Student: The target is a surface-adhesin E family protein from Phenylobacterium sp.: MLTGVAGWLAVVGVAGAQETPAFPASLDREPLLSWLRRETDILPERVVAVTPQALTSVVSTFPAGAGQGPRMVIRAEALSADTYARTGALSWHVSLSADCQGRRVRLGETTGYPMRNLLGERRLLRSAETDWRTPERGTALDTAWRAACEADFKGPFAARAVKVAQESAAPAPPKPEPAAAPATAAPPAP

The starting design is a 64-residue minibinder: MSDDNRDEMLENLEFIREYKEEGDPDQIENTKGFFYVYIVLAAPDDEFESIWELFMKKAREILS

The two are predicted to dock like this:
């Protein structure tokens, strides 16, 4: 018996293998982009911030309307073993509401995941907050606010990924019955 | 990090005292994980370690 976890199923150790998490060798642009493509399903144009602890990106956006400012879901991937050890999460997501005129955000639920790409058994780390906060300049939260509120915002990799973002937004997955579900709750066009 | 944001989050950390008294270790760990995640989002990079140490010092005090 052996079967080491990756034993036979390690056909190249690629899909589904639950190996020790890999972290980028450096936060330089090319090593980080290589890591991002290899280890995550994140499109580079969705990245809004990179810090030593985490890469933060946009999952979805919802336009202003009905008395609300814009809203979005952001996600993060841990970039260091310390971050993983201290949180128990390799990835997490947070929803947020933005007040563009007042330059404030309000955080929704924060949910952590034990694996990359929001996979595995999720844990509620914090319930939605009721108070608005002013993001500090230069932080990931500030750049998320700018991504929600500034029409011309560009993340660190946006120049290379504009075409890919348009393609990603086009195909609503066609499904048996609701493939033509036009009640596609008017998703915001990225 | 502004003093107001920092002090508010330190006050929120006091909820760990309630979880300790209730004997809820899962909520304690979830709360610690949240504060790390929050600081990753909300603190300037050059202040991250000092803010984290400040929060964990307070957490150890509450949990002692």
């Amino acid at each position: 018996m052996l079967t080491g976890v990756a034993g036979w199923l390690a056909v190249v150790g690629v899909a589904g293998a639950q190996e020790t998490p890999a972290f980028p060798a450096s936060l330089d642009r090319e090593p980080l982009l290589s890591w991002l493509r290899r280890e995550t399903d994140i499109l580079p144009e969705r990245v809004v911030a990179v810090t030593p602890q985490a890469l933060t990106s946009v999952v979805s956006t919802f336009p202003a309307g009905a008395g609300q400012g814009p809203r979005m879901v952001i996600r993060a991937e841990a970039l260091s073993a310390d971050t993983y050890a201290r949180t128990g999460a390799l990835s997490w997501h947070v929803s947020l509401s933005a007040d563009c005129q007042g330059r404030r955000v309000r955080l929704g639920e924060t949910t952590g995941y034990p694996m990359r790409n929001l996979l595995g058994e999720r844990r509620l780390l914090r319930s939605a907050e009721t108070d608005w906060r002013t993001p500090e300049r230069g932080t990931a939260l500030d750049t998320a606010w700018r991504a929600a509120c500034e029409a011309d915002f560009k993340g660190p990799f946006a120049a290379r990924a504009v075409k890919v973002a348009q393609e990603s937004a086009a195909p609503a997955p066609p499904k048996p019955e609701p493939a033509a579900a036009p009640a596609t709750a008017a998703p915001p066009a990225p | 990090m502004s003093d107001d944001n920092r002090d508010e989050m330190l006050e929120n950390l006091e909820f760990i005292r309630e979880y300790k008294e209730e004997g809820d270790p899962d909520q304690i760990e979830n709360t610690k994980g949240f504060f790390y995640v929050y600081i990753v989002l909300a603190a300037p990079d050059d202040e991250f370690e000092s803010i984290w140490e400040l929060f964990m010092k307070k957490a150890r005090e509450i949990l002692s």

How does it sit on the target?

Tutor: Every structure and binding change here is computed from predicted interfaces rather than measured. The binder's second helix supplies most of the contact: F34 lies against target T110, L125 and R126, Y36 against the region around T83, V37 against W92, and Y38 against L107 and R133. Binder L41 forms backbone hydrogen bonds with target A140 and L141. The binder's N-terminal end reaches the target loop from R133 to E136, and its third helix touches target Q53 and R86.

Student: Would the first trial, N to D at position 30, hurt the binder's grip?

Tutor: Yes, it is predicted to weaken binding. N30, in helix 2, hydrogen-bonds to target R123 and the L124 backbone, and rests on L125. Aspartate has only a salt bridge to R123. It lacks the amide's hydrogen-bond donor, and the charge pair apparently cannot make up for that. The starting design remains the current lead.

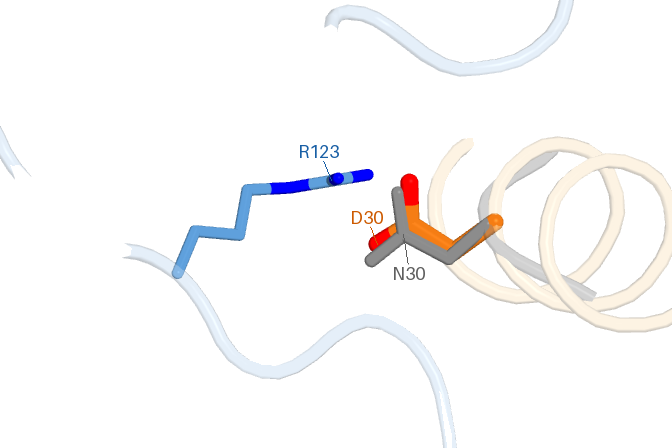
N to D at position 30 beside target R123, with the old binder laid onto the new pose, the old side chain gray, the new one orange and the target blue. In every panel, a dashed line is a polar contact in that particular model; the description keeps to bonds found in a majority of the models.

Student: With S to A at position 2, does the binder hold on more tightly?

Tutor: Seemingly not; its predicted grip loosens. S2, in the N-terminal loop, bonds to target E136 through both backbone and hydroxyl, and alanine keeps only the backbone bond. The missing hydroxyl may matter, though binder N30 also loses contact with target L124 and L125.

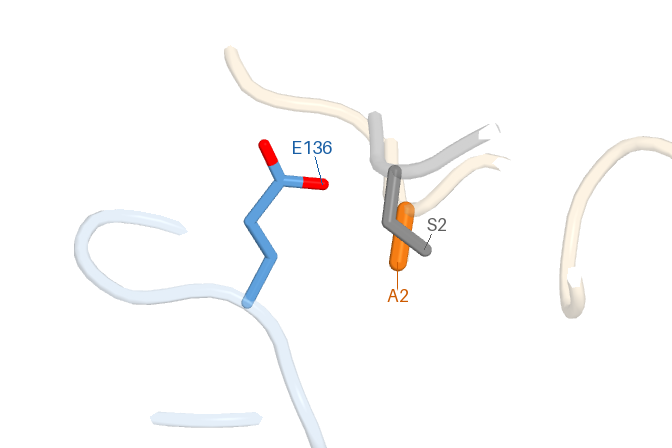
S to A at position 2, with target E136.

Student: Is complex formation favoured or disfavoured by E to L at position 29?

Tutor: Strongly disfavoured, in the prediction. E29, in helix 2, only grazes target R123, and the leucine variant cannot be placed reliably on the target. A negative charge near that arginine may be useful, but so faint a contact hardly explains so large a loss.

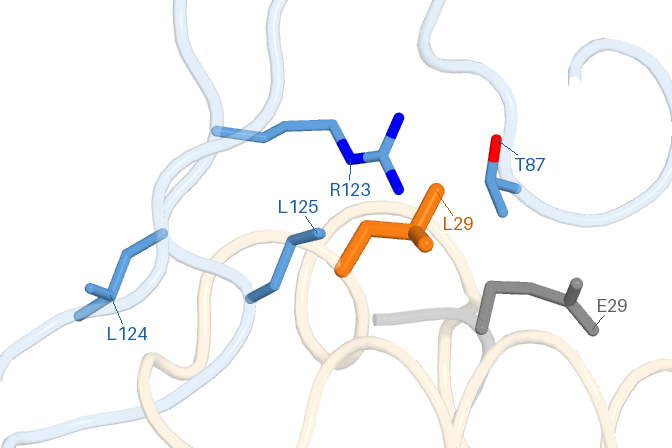
E to L at position 29, laid onto the earlier design's pose near target T87, R123, L124 and L125.

Student: How would binding shift with D to L at position 45?

Tutor: It is not expected to shift much. This binder loop residue trades contact with target T51 for P52. Binder S2 and N30 also lose hydrogen bonds without evident cost, so those bonds alone may not explain the earlier losses. The current lead keeps aspartate.

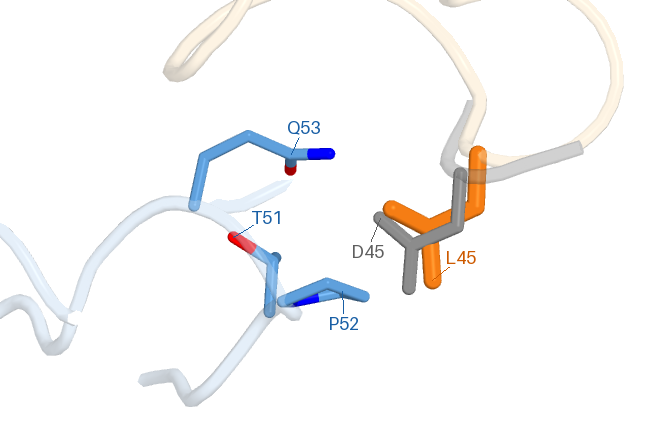
D to L at position 45, with target T51, P52 and Q53.

Student: Would G to K at position 33 hurt the grip?

Tutor: No, it is predicted to improve it. Glycine, in helix 2, scarcely reaches target R86, T87 and L125, whereas lysine lies against T87. Binder V40 also gains contact with target W92, and binder L41 with target A140 and L141. Lysine's long side chain may fill a gap, and replacing glycine may steady the helix. This variant becomes the current lead.

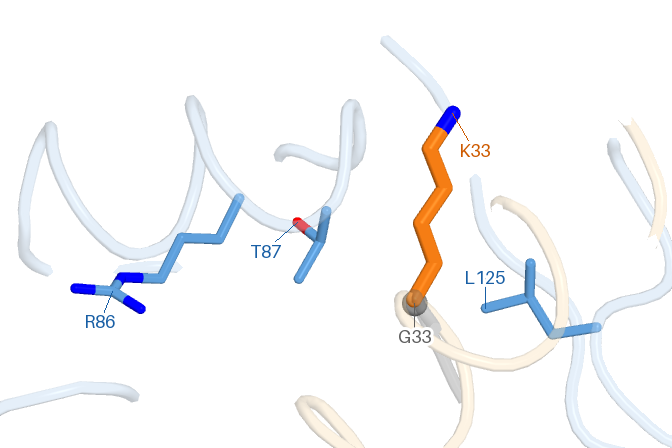
G to K at position 33, with target R86, T87 and L125.

Student: Does N to R at position 5 give a tighter hold?

Tutor: Seemingly not; the modelled hold loosens. N5, in helix 1, hydrogen-bonds to target E136 and the T134 backbone. Arginine finds no lasting partner, and binder S2 loses a bond to target E136. Perhaps arginine is too long here, or is repelled by target R133.

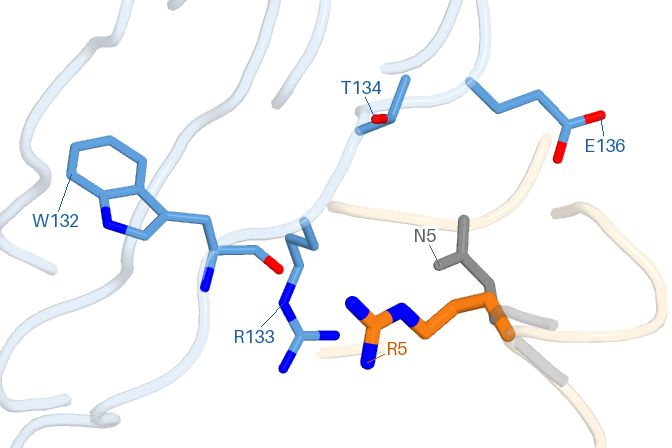
N to R at position 5, with target W132, R133, T134 and E136.

Student: Does L to R at position 41 favour or disfavour the complex?

Tutor: It is predicted to disfavour it heavily. Besides its backbone bonds, L41 nestles against target A140 and L141. With arginine, no dependable binding arrangement emerges, plausibly because a long, charged side chain is costly to bury in this largely nonpolar spot.

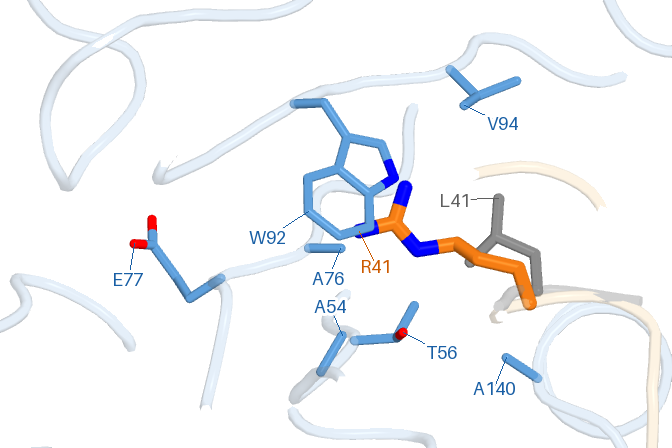
L to R at position 41, laid onto the earlier design's pose near target A54, T56, W92, V94 and A140.

Student: How would binding shift with L to I at position 41?

Tutor: Predicted binding stays about level. Isoleucine keeps the same backbone bonds and nonpolar contacts with target A140 and L141, suggesting that the site accepts a similarly sized hydrophobic residue with different branching. Leucine stays.

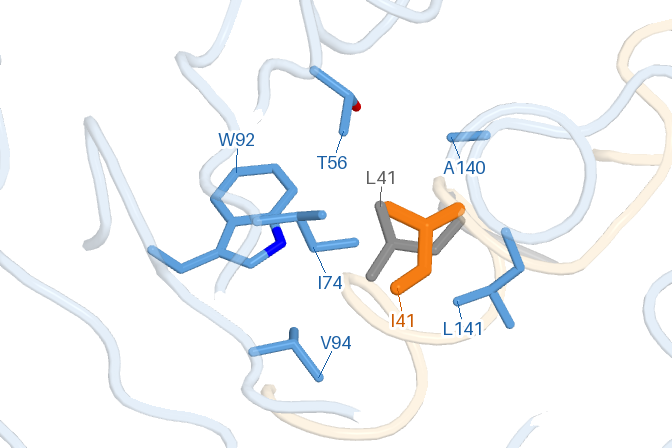
L to I at position 41, with target I74, W92, V94, A140 and L141.

Student: Would D to Q at position 45 hurt the grip?

Tutor: No, binding is expected to hold steady. Glutamine keeps the contact with target T51, adds P52 and hydrogen-bonds to Q53, while binder Y36 loses its bond to target T83. The gains and the loss may cancel, and the mutation is not kept.

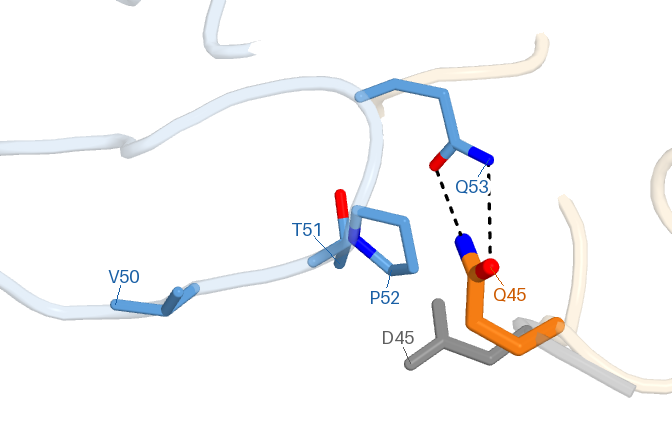
D to Q at position 45, with target V50, T51, P52 and Q53.

Student: Does the binder hold on more tightly with Y to H at position 36?

Tutor: Seemingly not; the computed grip weakens. Y36 lies along the target helix bearing T83, R86 and T87, and hydrogen-bonds to T83. Histidine keeps R86 and T87 but loses T83 entirely, probably because it is shorter. A new salt bridge between binder E49 and target R86 does not appear to compensate.

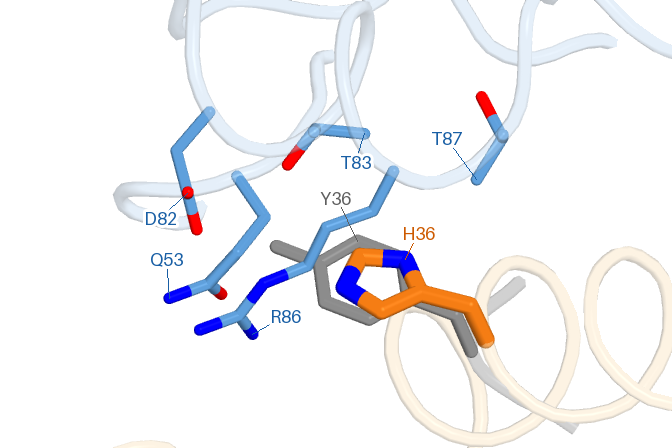
Y to H at position 36, with target Q53, D82, T83, R86 and T87.

Student: Is complex formation favoured or disfavoured by A to F at position 42?

Tutor: Greatly disfavoured, by the prediction. A42, late in helix 2, just brushes target E136, T139 and L141. The variant has no trustworthy placement, so I can only infer that the ring needs more room than there is.

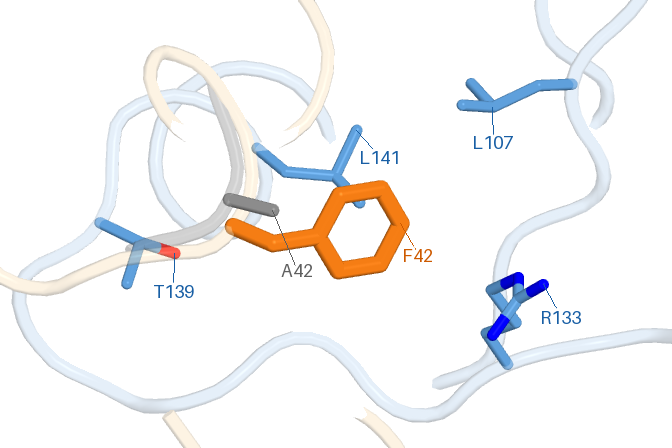
A to F at position 42, with target L107, R133, T139 and L141.

Student: How would binding shift if the binder took on N to D at position 5?

Tutor: It is predicted to change little. Asparagine's hydrogen bonds disappear, as do those from binder S2 to target E136, but aspartate forms a salt bridge with target R133. Unlike arginine, it keeps a hold on this loop, which may be why it is tolerated. The current lead is unchanged.

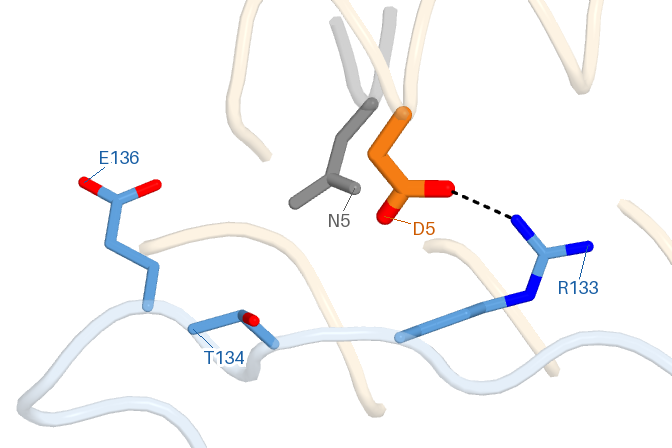
N to D at position 5, with target R133, T134 and E136.

Student: Would D to E at position 7 hurt the grip?

Tutor: No, modelled binding improves. Neither residue makes a persistent target contact, so the effect looks indirect. Further along helix 1, N12 gains a hydrogen bond to target R126 and F15 settles against that same arginine, while binder E8 no longer sits close to the like charge of target D131. Glutamate suits helices better than aspartate and may help this one seat itself. The mutation joins K33 in the current lead.

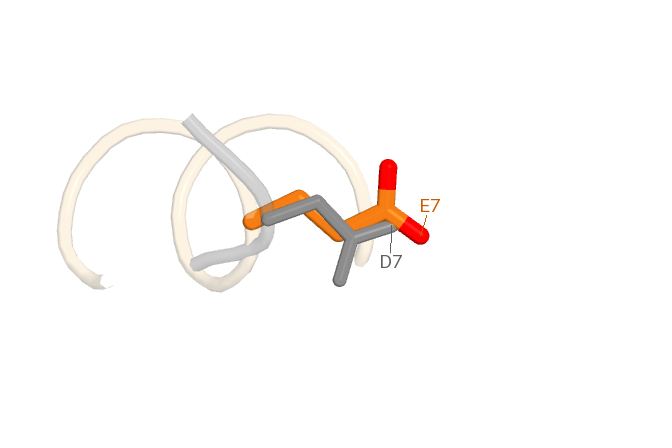
D to E at position 7, with no target residue near enough to be drawn.

Student: Does N to T at position 5 tighten the hold?

Tutor: Seemingly not; the predicted hold stays similar. Threonine gives up the bond to the target's T134 backbone, but still hydrogen-bonds to E136 and now rests against it. A short polar residue that engages this loop seems sufficient. Asparagine stays.

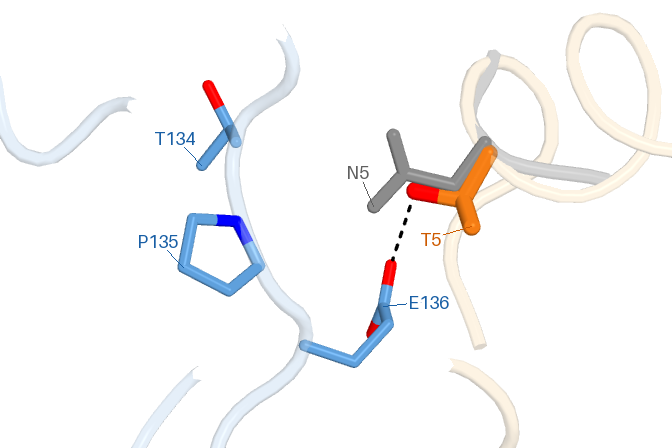
N to T at position 5, with target T134, P135 and E136.

Student: Is the complex favoured or disfavoured by F to E at position 15?

Tutor: Neither; its predicted formation is about the same. The ring's contact with target R126 gives way to a salt bridge, so either chemistry seems to suit that arginine. Binder E11 also comes near target D131, a repulsion that might offset any gain. The current lead keeps phenylalanine.

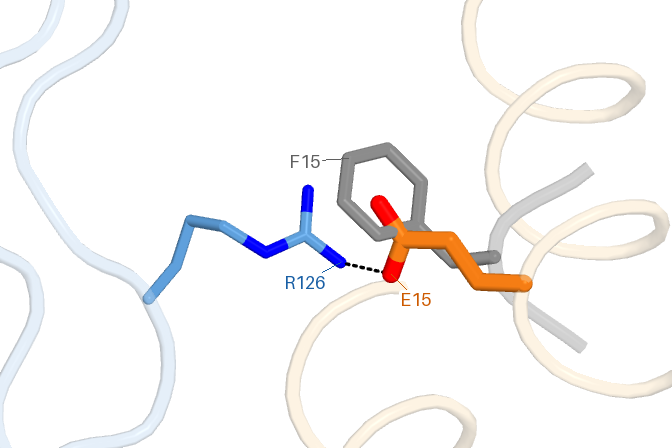
F to E at position 15, with target R126.

Student: How would binding shift with A to Y at position 42?

Tutor: It is expected to weaken sharply. Alanine sits lightly beside target T139 and L141, but tyrosine, like phenylalanine, yields no reliable bound structure. Adding a hydroxyl to the ring does not help, which is consistent with a problem of bulk.

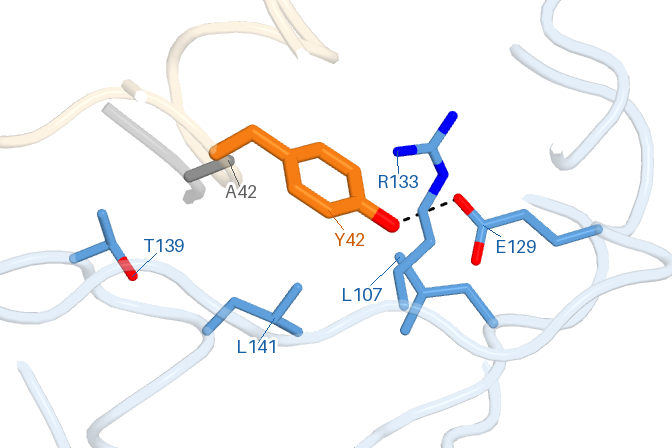
A to Y at position 42, with target L107, E129, R133, T139 and L141.

Student: Would A to I at position 42 hurt the grip?

Tutor: Yes, predicted binding falls a long way. Isoleucine does press against target R133 and L141, but binder N12 and F15 lose target R126, and binder N30 loses its bond to the target's L124 backbone. The extra bulk may shift the binder, gaining local contact at the expense of contacts further away.

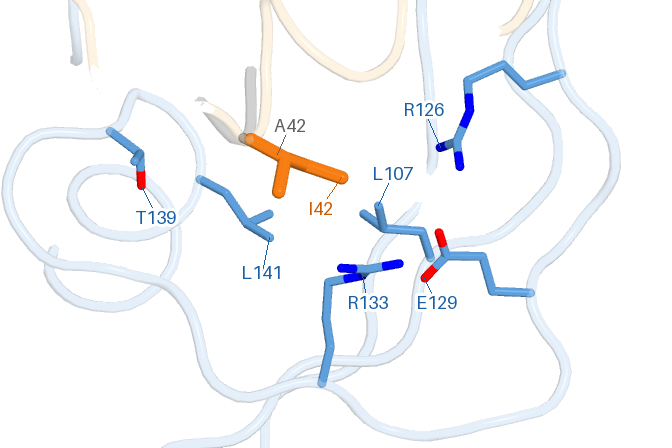
A to I at position 42, with target L107, R126, R133, T139 and L141.

Student: Which design comes out best overall?

Tutor: The one carrying G to K at position 33 and D to E at position 7, predicted to bind far better than the start: MSDDNREEMLENLEFIREYKEEGDPDQIENTKKFFYVYIVLAAPDDEFESIWELFMKKAREILS

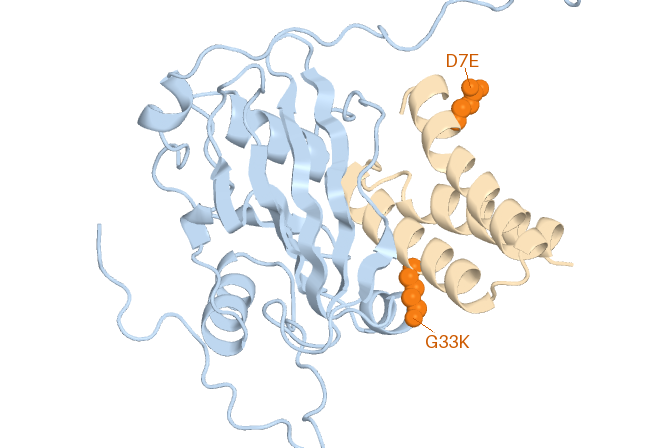
The whole final complex, with the target pale blue, the binder pale orange and the side chains that differ from the start as orange spheres.

Student: So what does this target want from a binder?

Tutor: The predictions favour a largely hydrophobic face on helix 2, with tyrosine over histidine at 36, leucine or isoleucine at 41, and a small alanine at 42. Binder F34, V37, Y38 and V40 complete that face, though no trial varies them. At its edge, the predictions prefer glutamate at 29, asparagine at 30 for bonding to the target backbone, and lysine over glycine at 33.

Toward the binder's N-terminus, they favour serine at 2, a short polar or acidic residue at 5, and glutamate at 7, which seems to act indirectly. Position 15 can meet target R126 with a ring or a negative charge, and position 45 tolerates acidic, polar or nonpolar side chains. Above all, the predictions argue against bulk at 42, arginine at 41 and leucine at 29.